# Substitutions in a minibinder against a winged helix protein

The surface covered by the binder was a largely helical, nonpolar face of a winged helix DNA-binding domain-containing protein from Actinomycetes, rich in leucine and alanine and interspersed with polar residues. Binding was never measured; all structures and outcomes described here were computed.

Target sequence: MSVTEPTADALPQLEQLLLDPTRLTIVSLVSATNWCEFAFVRANAQLSDSALSKQLTTLGGAGLVEIRKGYVGRRPRTWVRATPAGRERLRTHLAGLQQIADRAQQAAAGLPDDDTDPGTGTSAS

Starting binder sequence: MSAAEIALRILLRRFERILKEAEEYLESGIGGYREGVEEARSYVRSQVEFLRRRLRKAEARRSQ

The 64-residue binder laid two helices across this face. Helix 1 ran from target Phe40 and Asn44, over Leu94 and Leu97, to Ala104, while helix 2 met target Leu18, Leu19, Pro21 and Gln46. Each trial modified the best design available at that point, termed the parent, and was compared with it.

## Trial 1: R14N

The R14N substitution was predicted to compromise affinity and was discarded. In helix 1, Arg14 had rested against target Leu94, whereas the variant could not be placed reliably. Asparagine may have been too short to replace the aliphatic stem of arginine.

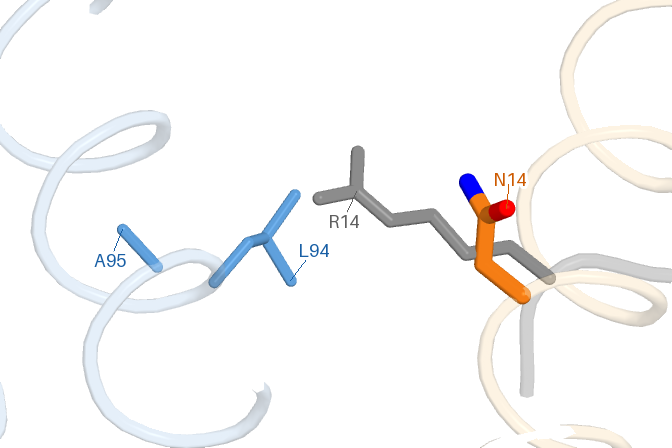
R14N is shown with target Leu94 and Ala95, with the old side chain gray, the new one orange and target residues blue. In every panel, a dashed line is a polar contact in that particular model; the text counts only contacts that most of the models share.

## Trial 2: F15Y

When F15Y was modeled, the complex was destabilized, so phenylalanine was kept. Phe15 of helix 1 had lain among target Leu24, Leu94 and Leu97, and no dependable binding mode emerged with tyrosine. Burying a hydroxyl among leucines was probably costly.

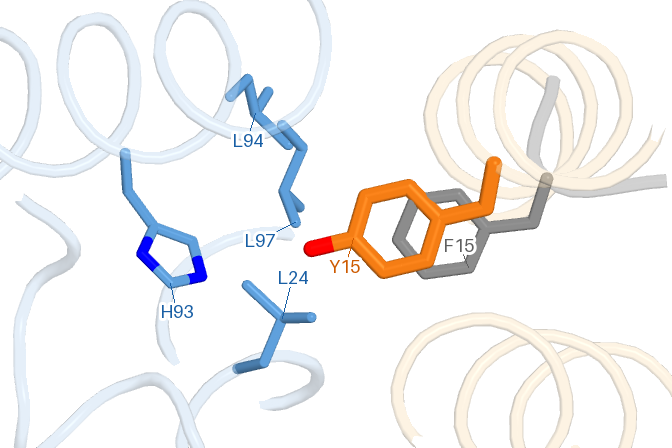
F15Y is shown with target Leu24, His93, Leu94 and Leu97.

## Trial 3: A22L

After A22L, the binder showed a large predicted gain in affinity and became the new parent. Ala22 of helix 1 had made no consistent contact, but leucine reached target Ala101. The longer side chain plausibly filled a nonpolar gap, outweighing the packing lost by binder Tyr33 and Glu39.

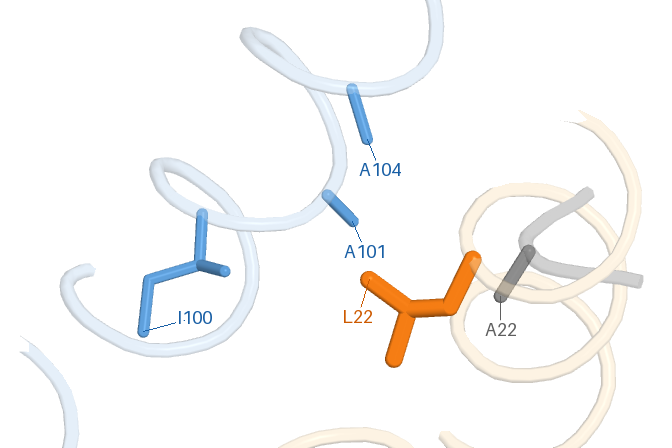
A22L is shown with target Ile100, Ala101 and Ala104.

## Trial 4: G32D

G32D was computed to be highly unfavorable for binding and was rejected. Neither residue at this loop position engaged the target steadily, and small shifts elsewhere did not explain the loss. The loop may have required the backbone freedom of glycine.

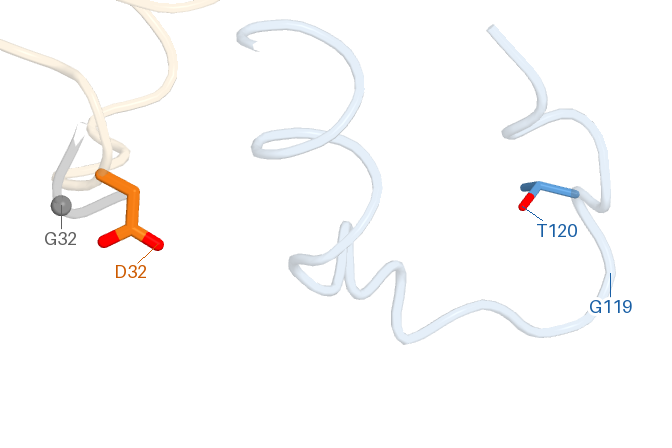
G32D is shown with target Gly119 and Thr120.

## Trial 5: I18H

The binding prediction for I18H was a large loss, and the parent stood. Ile18 of helix 1 had contacted target Leu97 and Gln98; with histidine, the binder's placement became uncertain. A polar ring presumably suited this mostly hydrophobic site poorly.

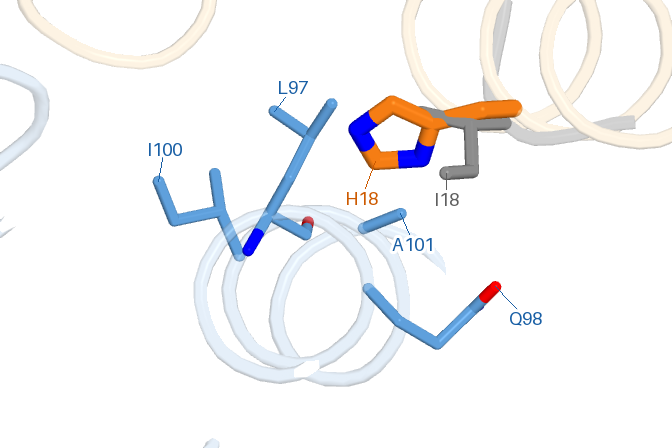
The I18H variant is laid onto the parent's pose beside target Leu97, Gln98, Ile100 and Ala101.

## Trial 6: Y43W

The Y43W substitution severely compromised predicted affinity and was dropped. Tyr43 of helix 2 had hydrogen-bonded to target His93 and the Leu18 backbone. Tryptophan still lay against target Leu19 and Leu97 but formed neither bond, and binder Phe50 lost contact with target Thr22, suggesting that the larger ring fitted badly.

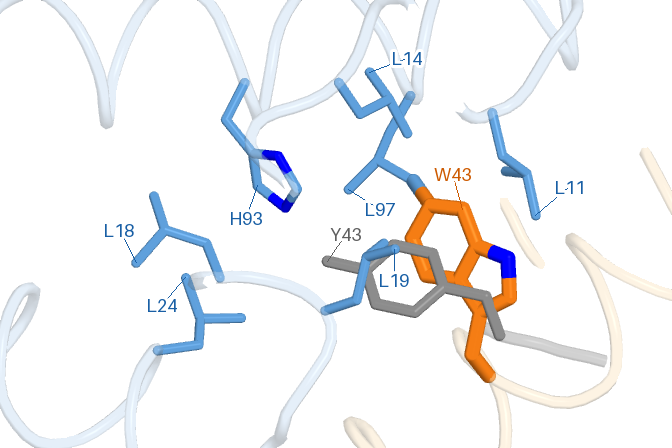
Y43W is shown with target Leu18, Leu19, His93 and Leu97.

## Trial 7: A58L

When A58L was modeled, the complex was essentially unaffected, and alanine was retained. Near the end of helix 2, Ala58 had grazed target Gln46, whereas leucine met Asn44. Contacts elsewhere were both gained and lost, with no evident net benefit.

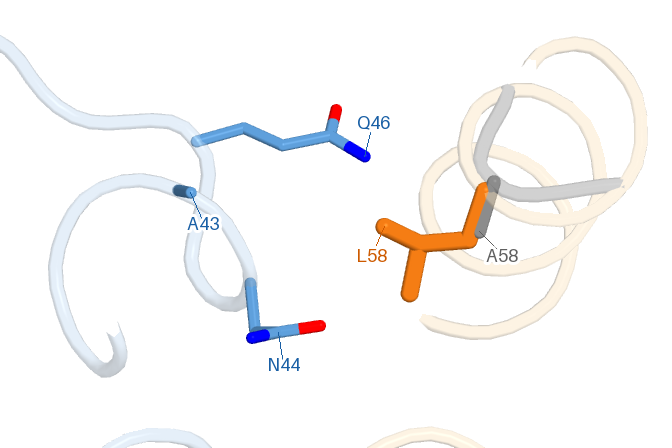
A58L is shown with target Ala43, Asn44 and Gln46.

## Trial 8: Y43F+Q47E

After Y43F+Q47E, the binder showed a large predicted loss in affinity relative to the parent, which was kept. No reliable complex emerged. Phenylalanine removed the hydrogen-bonding hydroxyl of Tyr43, while glutamate introduced a charge one turn along helix 2, where Gln47 had touched target Pro21 and Leu24. This trial could not separate the two effects.

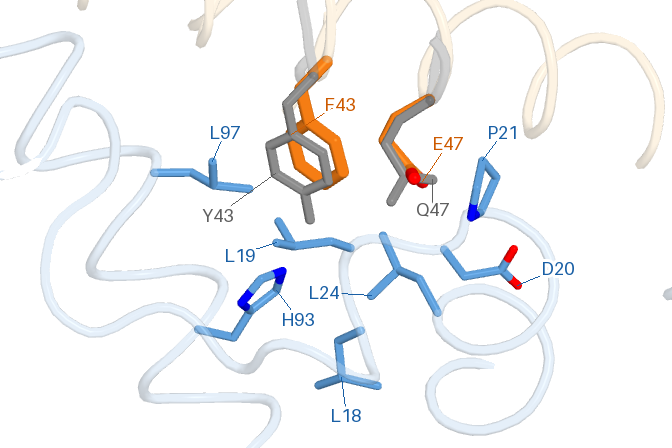
Y43F+Q47E is shown with target Leu18, Pro21, Leu24 and His93.

## Trial 9: Q47T

Q47T was predicted to be favorable for binding and was carried forward. Threonine only brushed target Pro21 and Leu24, against which glutamine had packed, while binder Tyr33 regained its packing with target Arg103. The contacts did not clearly explain the gain, although a compact, uncharged residue may have let helix 2 settle more easily.

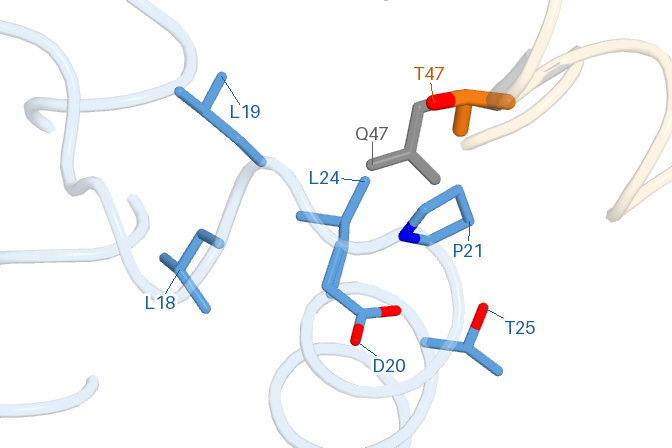
Q47T is shown with target Leu19, Pro21, Leu24 and Thr25.

## Trial 10: F50M

The binding prediction for F50M was no appreciable change, so phenylalanine stayed. Phe50 of helix 2 had covered target Pro21, Thr22 and Thr25, whereas methionine kept only Pro21. Nonpolar contact with the proline was perhaps sufficient.

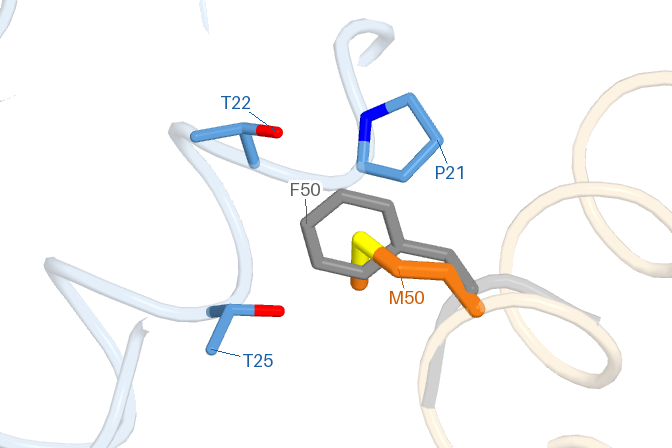
F50M is shown with target Pro21, Thr22 and Thr25.

## Trial 11: Y43F

The Y43F substitution spared predicted affinity but was not adopted. Phenylalanine gave up the hydrogen bonds to target Leu18 and His93, yet nestled against Leu18, Leu19, Asp20, Pro21 and Leu97, so packing apparently compensated. This cast suspicion on Q47E in trial 8, although the parents differed.

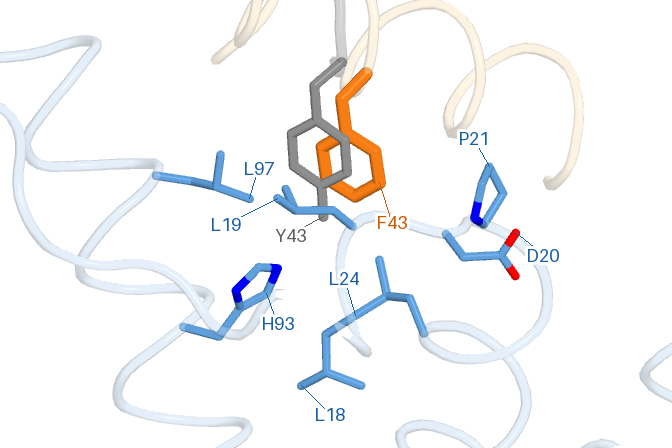
Y43F is shown with target Leu18, Leu19, Asp20, Pro21 and Leu97.

## Trial 12: A4V+L51Y

When A4V+L51Y was modeled, the complex was greatly destabilized, and the pair was rejected. In helix 1, Val4 gained a backbone hydrogen bond to target Asn44 but lost alanine's contact with Phe40. In helix 2, Leu51 had skimmed target Thr25, whereas tyrosine hydrogen-bonded to it and to the Pro21 backbone. However, binder Leu8 parted from target Thr25 and Leu29, and binder Leu11 from target Leu94. Added bulk at either site may have lifted helix 1.

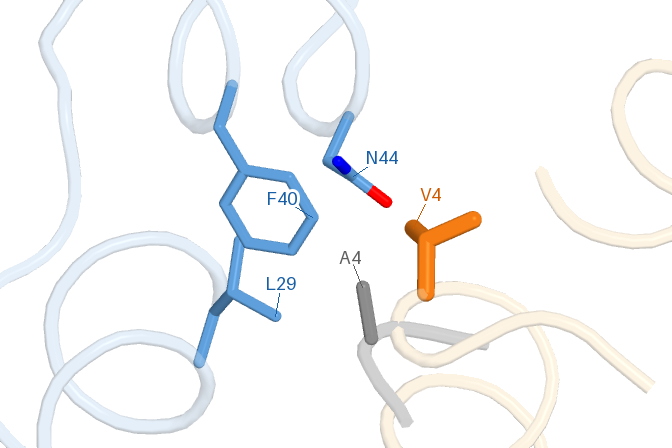
A4V is shown with target Leu29, Phe40 and Asn44.

## Trial 13: Y25W+Y43D

After Y25W+Y43D, predicted affinity fell far below that of the parent, and neither substitution was kept. Tyr25 of helix 1 had covered target Ala104 and Ala107, and binder Tyr43 had adjoined target Leu19, His93 and Leu97; the variant had no trustworthy placement. A carboxylate among leucines was a plausible cause, but tryptophan could also have contributed.

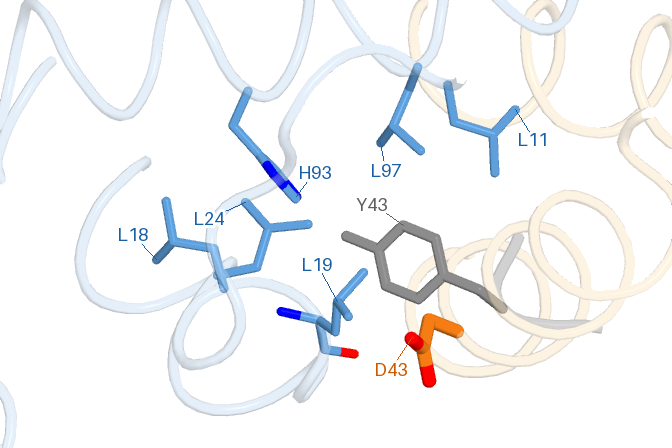
Y43D is shown with target Leu18, Leu19, His93 and Leu97.

## Trial 14: Y43K

Y43K was computed to be strongly unfavorable for binding and was discarded. The binding mode became uncertain, so lysine's contacts could not be assigned. The leucine-lined target site that had housed tyrosine probably could not repay the cost of desolvating a charge.

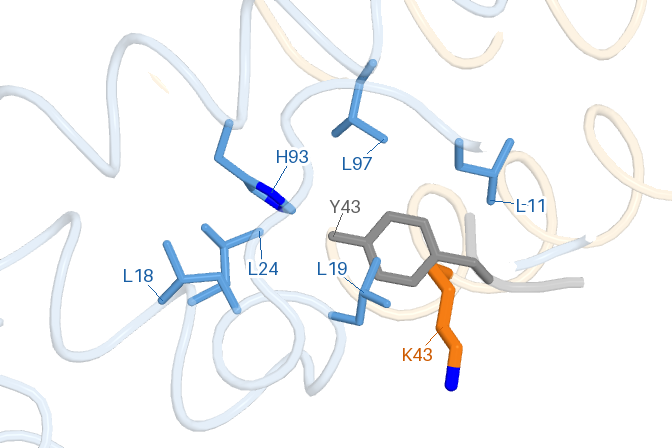
Y43K is shown with target Leu19, Leu24, His93 and Leu97.

## Trial 15: K57Y

The binding prediction for K57Y was little or no change, and the parent remained. Late in helix 2, lysine and tyrosine both leaned on target Gln46, suggesting a peripheral contact with little chemical preference.

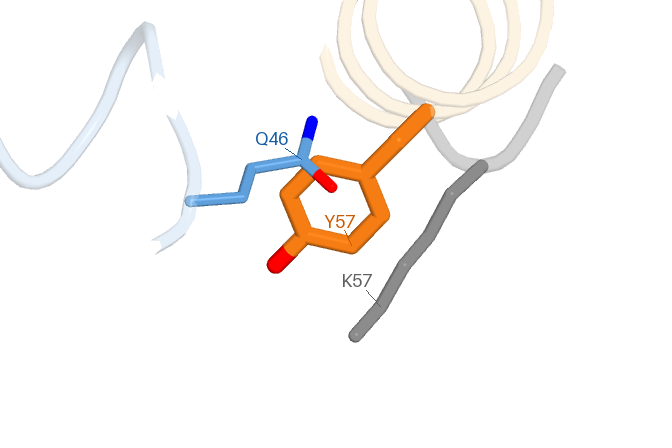
K57Y is shown with target Gln46.

## Trial 16: Y43N

The Y43N substitution sharply compromised predicted affinity and was rejected. No convincing arrangement replaced the one in which tyrosine met target Leu19, His93 and Leu97. Since asparagine is neutral, charge alone could not explain the losses here; its polar amide may also have been costly to bury.

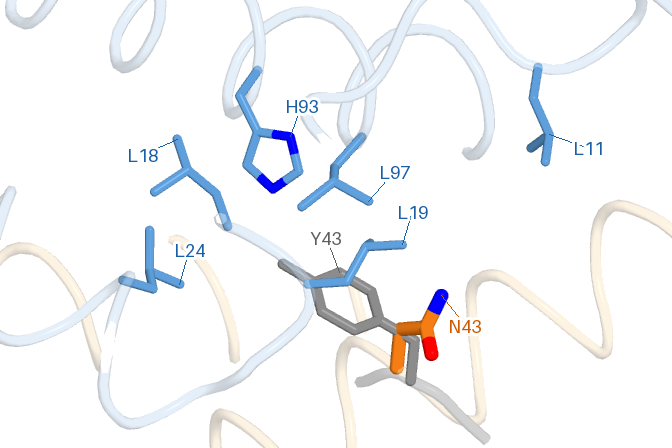
Y43N is shown with target Leu18, Leu19, His93 and Leu97.

## Trial 17: E24R+Y33I

When E24R+Y33I was modeled, the complex was stabilized, and both substitutions entered the parent. In helix 1, Glu24 had scarcely reached target Gln105, and arginine found no lasting partner. In the loop, Ile33 lost tyrosine's hydrogen bond to target Arg103 but still lay against it, and also met target Leu11. Either the new hydrophobic contact or the altered charge could have helped, as neither substitution was tested alone.

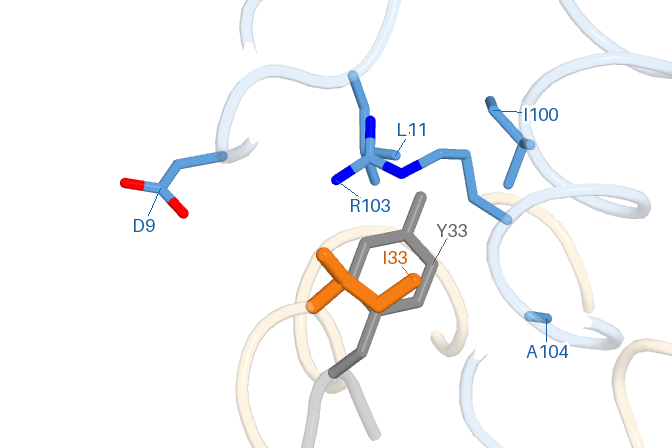
Y33I is shown with target Leu11, Ile100 and Arg103.

## Trial 18: Y43S

After Y43S, the binder showed approximate parity with the parent in predicted affinity, and tyrosine was retained. Serine relinquished target Leu18 and His93 but stayed against Leu19 and hydrogen-bonded to its backbone. A small hydroxyl with a partner may have been easier to accommodate than asparagine's amide, though the newer parent might also have been more tolerant.

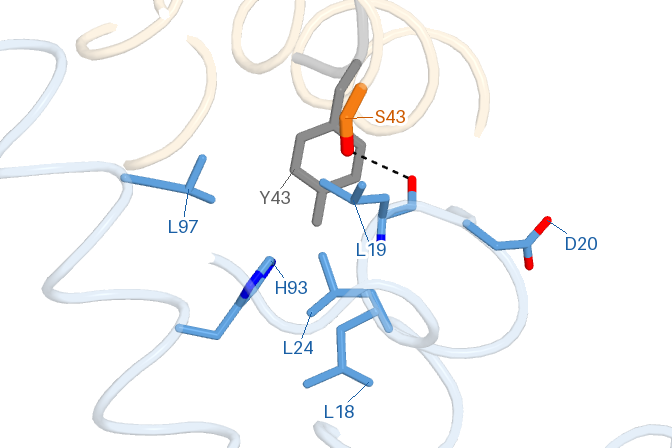
Y43S is shown with target Leu18, Leu19 and His93.

## Trial 19: G36I+K57A

The binding prediction for G36I+K57A was essentially no change, and these helix 2 substitutions were not adopted. Gly36 had lightly touched target Leu11, whereas isoleucine reached Ile100; Ala57 kept little of lysine's contact with target Gln46. Binder Glu39 also replaced Ile33 against target Leu11. These effects may have been small or may have cancelled.

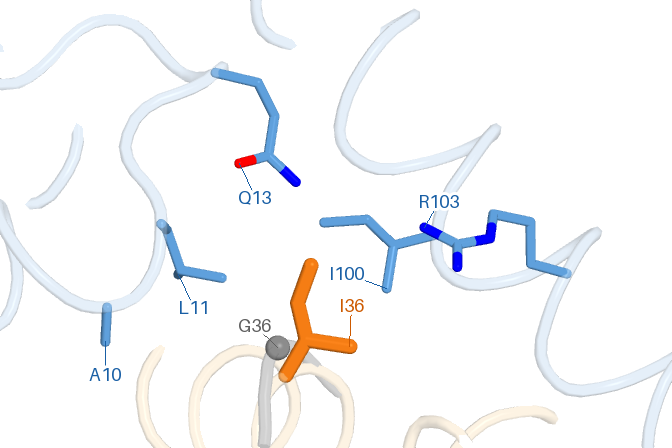
G36I is shown with target Ala10, Leu11, Ile100 and Arg103.

## The resulting design and the target's preferences

The best design was that of trial 17, which carried A22L+E24R+Y33I+Q47T. It was predicted to bind far better than the starting binder, through a confidently modeled interface.

Final binder sequence: MSAAEIALRILLRRFERILKELERYLESGIGGIREGVEEARSYVRSTVEFLRRRLRKAEARRSQ

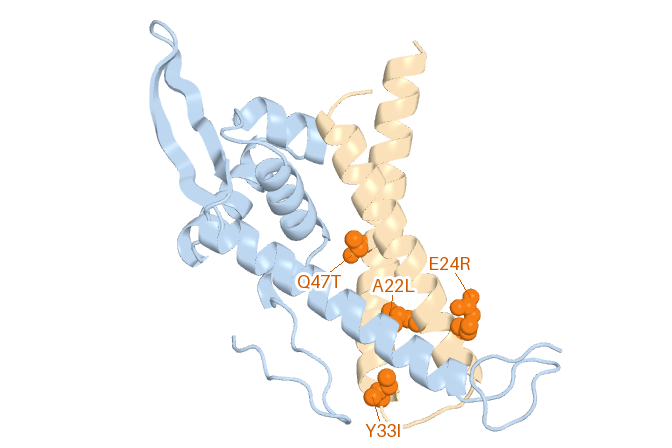
The whole final complex is shown with the target pale blue, the binder pale orange and the side chains that differ from the start as orange spheres.

The predictions favored a continuous nonpolar face on helix 1. Binder Leu8, Leu11, Phe15 and Ile18 covered target Leu29, Leu24, Leu94 and Leu97, flanked by the long side chain of binder Arg14. Leucine at binder position 22, against target Ile100 and Ala101, gave the largest predicted gain, and binder Tyr25 continued the face over target Ala104 and Ala107. In the binder's loop, Gly32 was preferred to aspartate, and Ile33 was favored together with Arg24 in helix 1.

On helix 2, the predictions favored compact threonine at position 47 and accepted phenylalanine or methionine at position 50, both beside target Pro21. Binder position 43 accepted tyrosine, phenylalanine or, in the last parent, serine, but disfavored tryptophan, lysine and asparagine. Substitutions at positions 57 and 58 offered little. Overall, the predictions favored filling nonpolar gaps while avoiding polar groups at binder positions 15 and 18, charge at 43 and probably 47, and the combined enlargement of 4 and 51.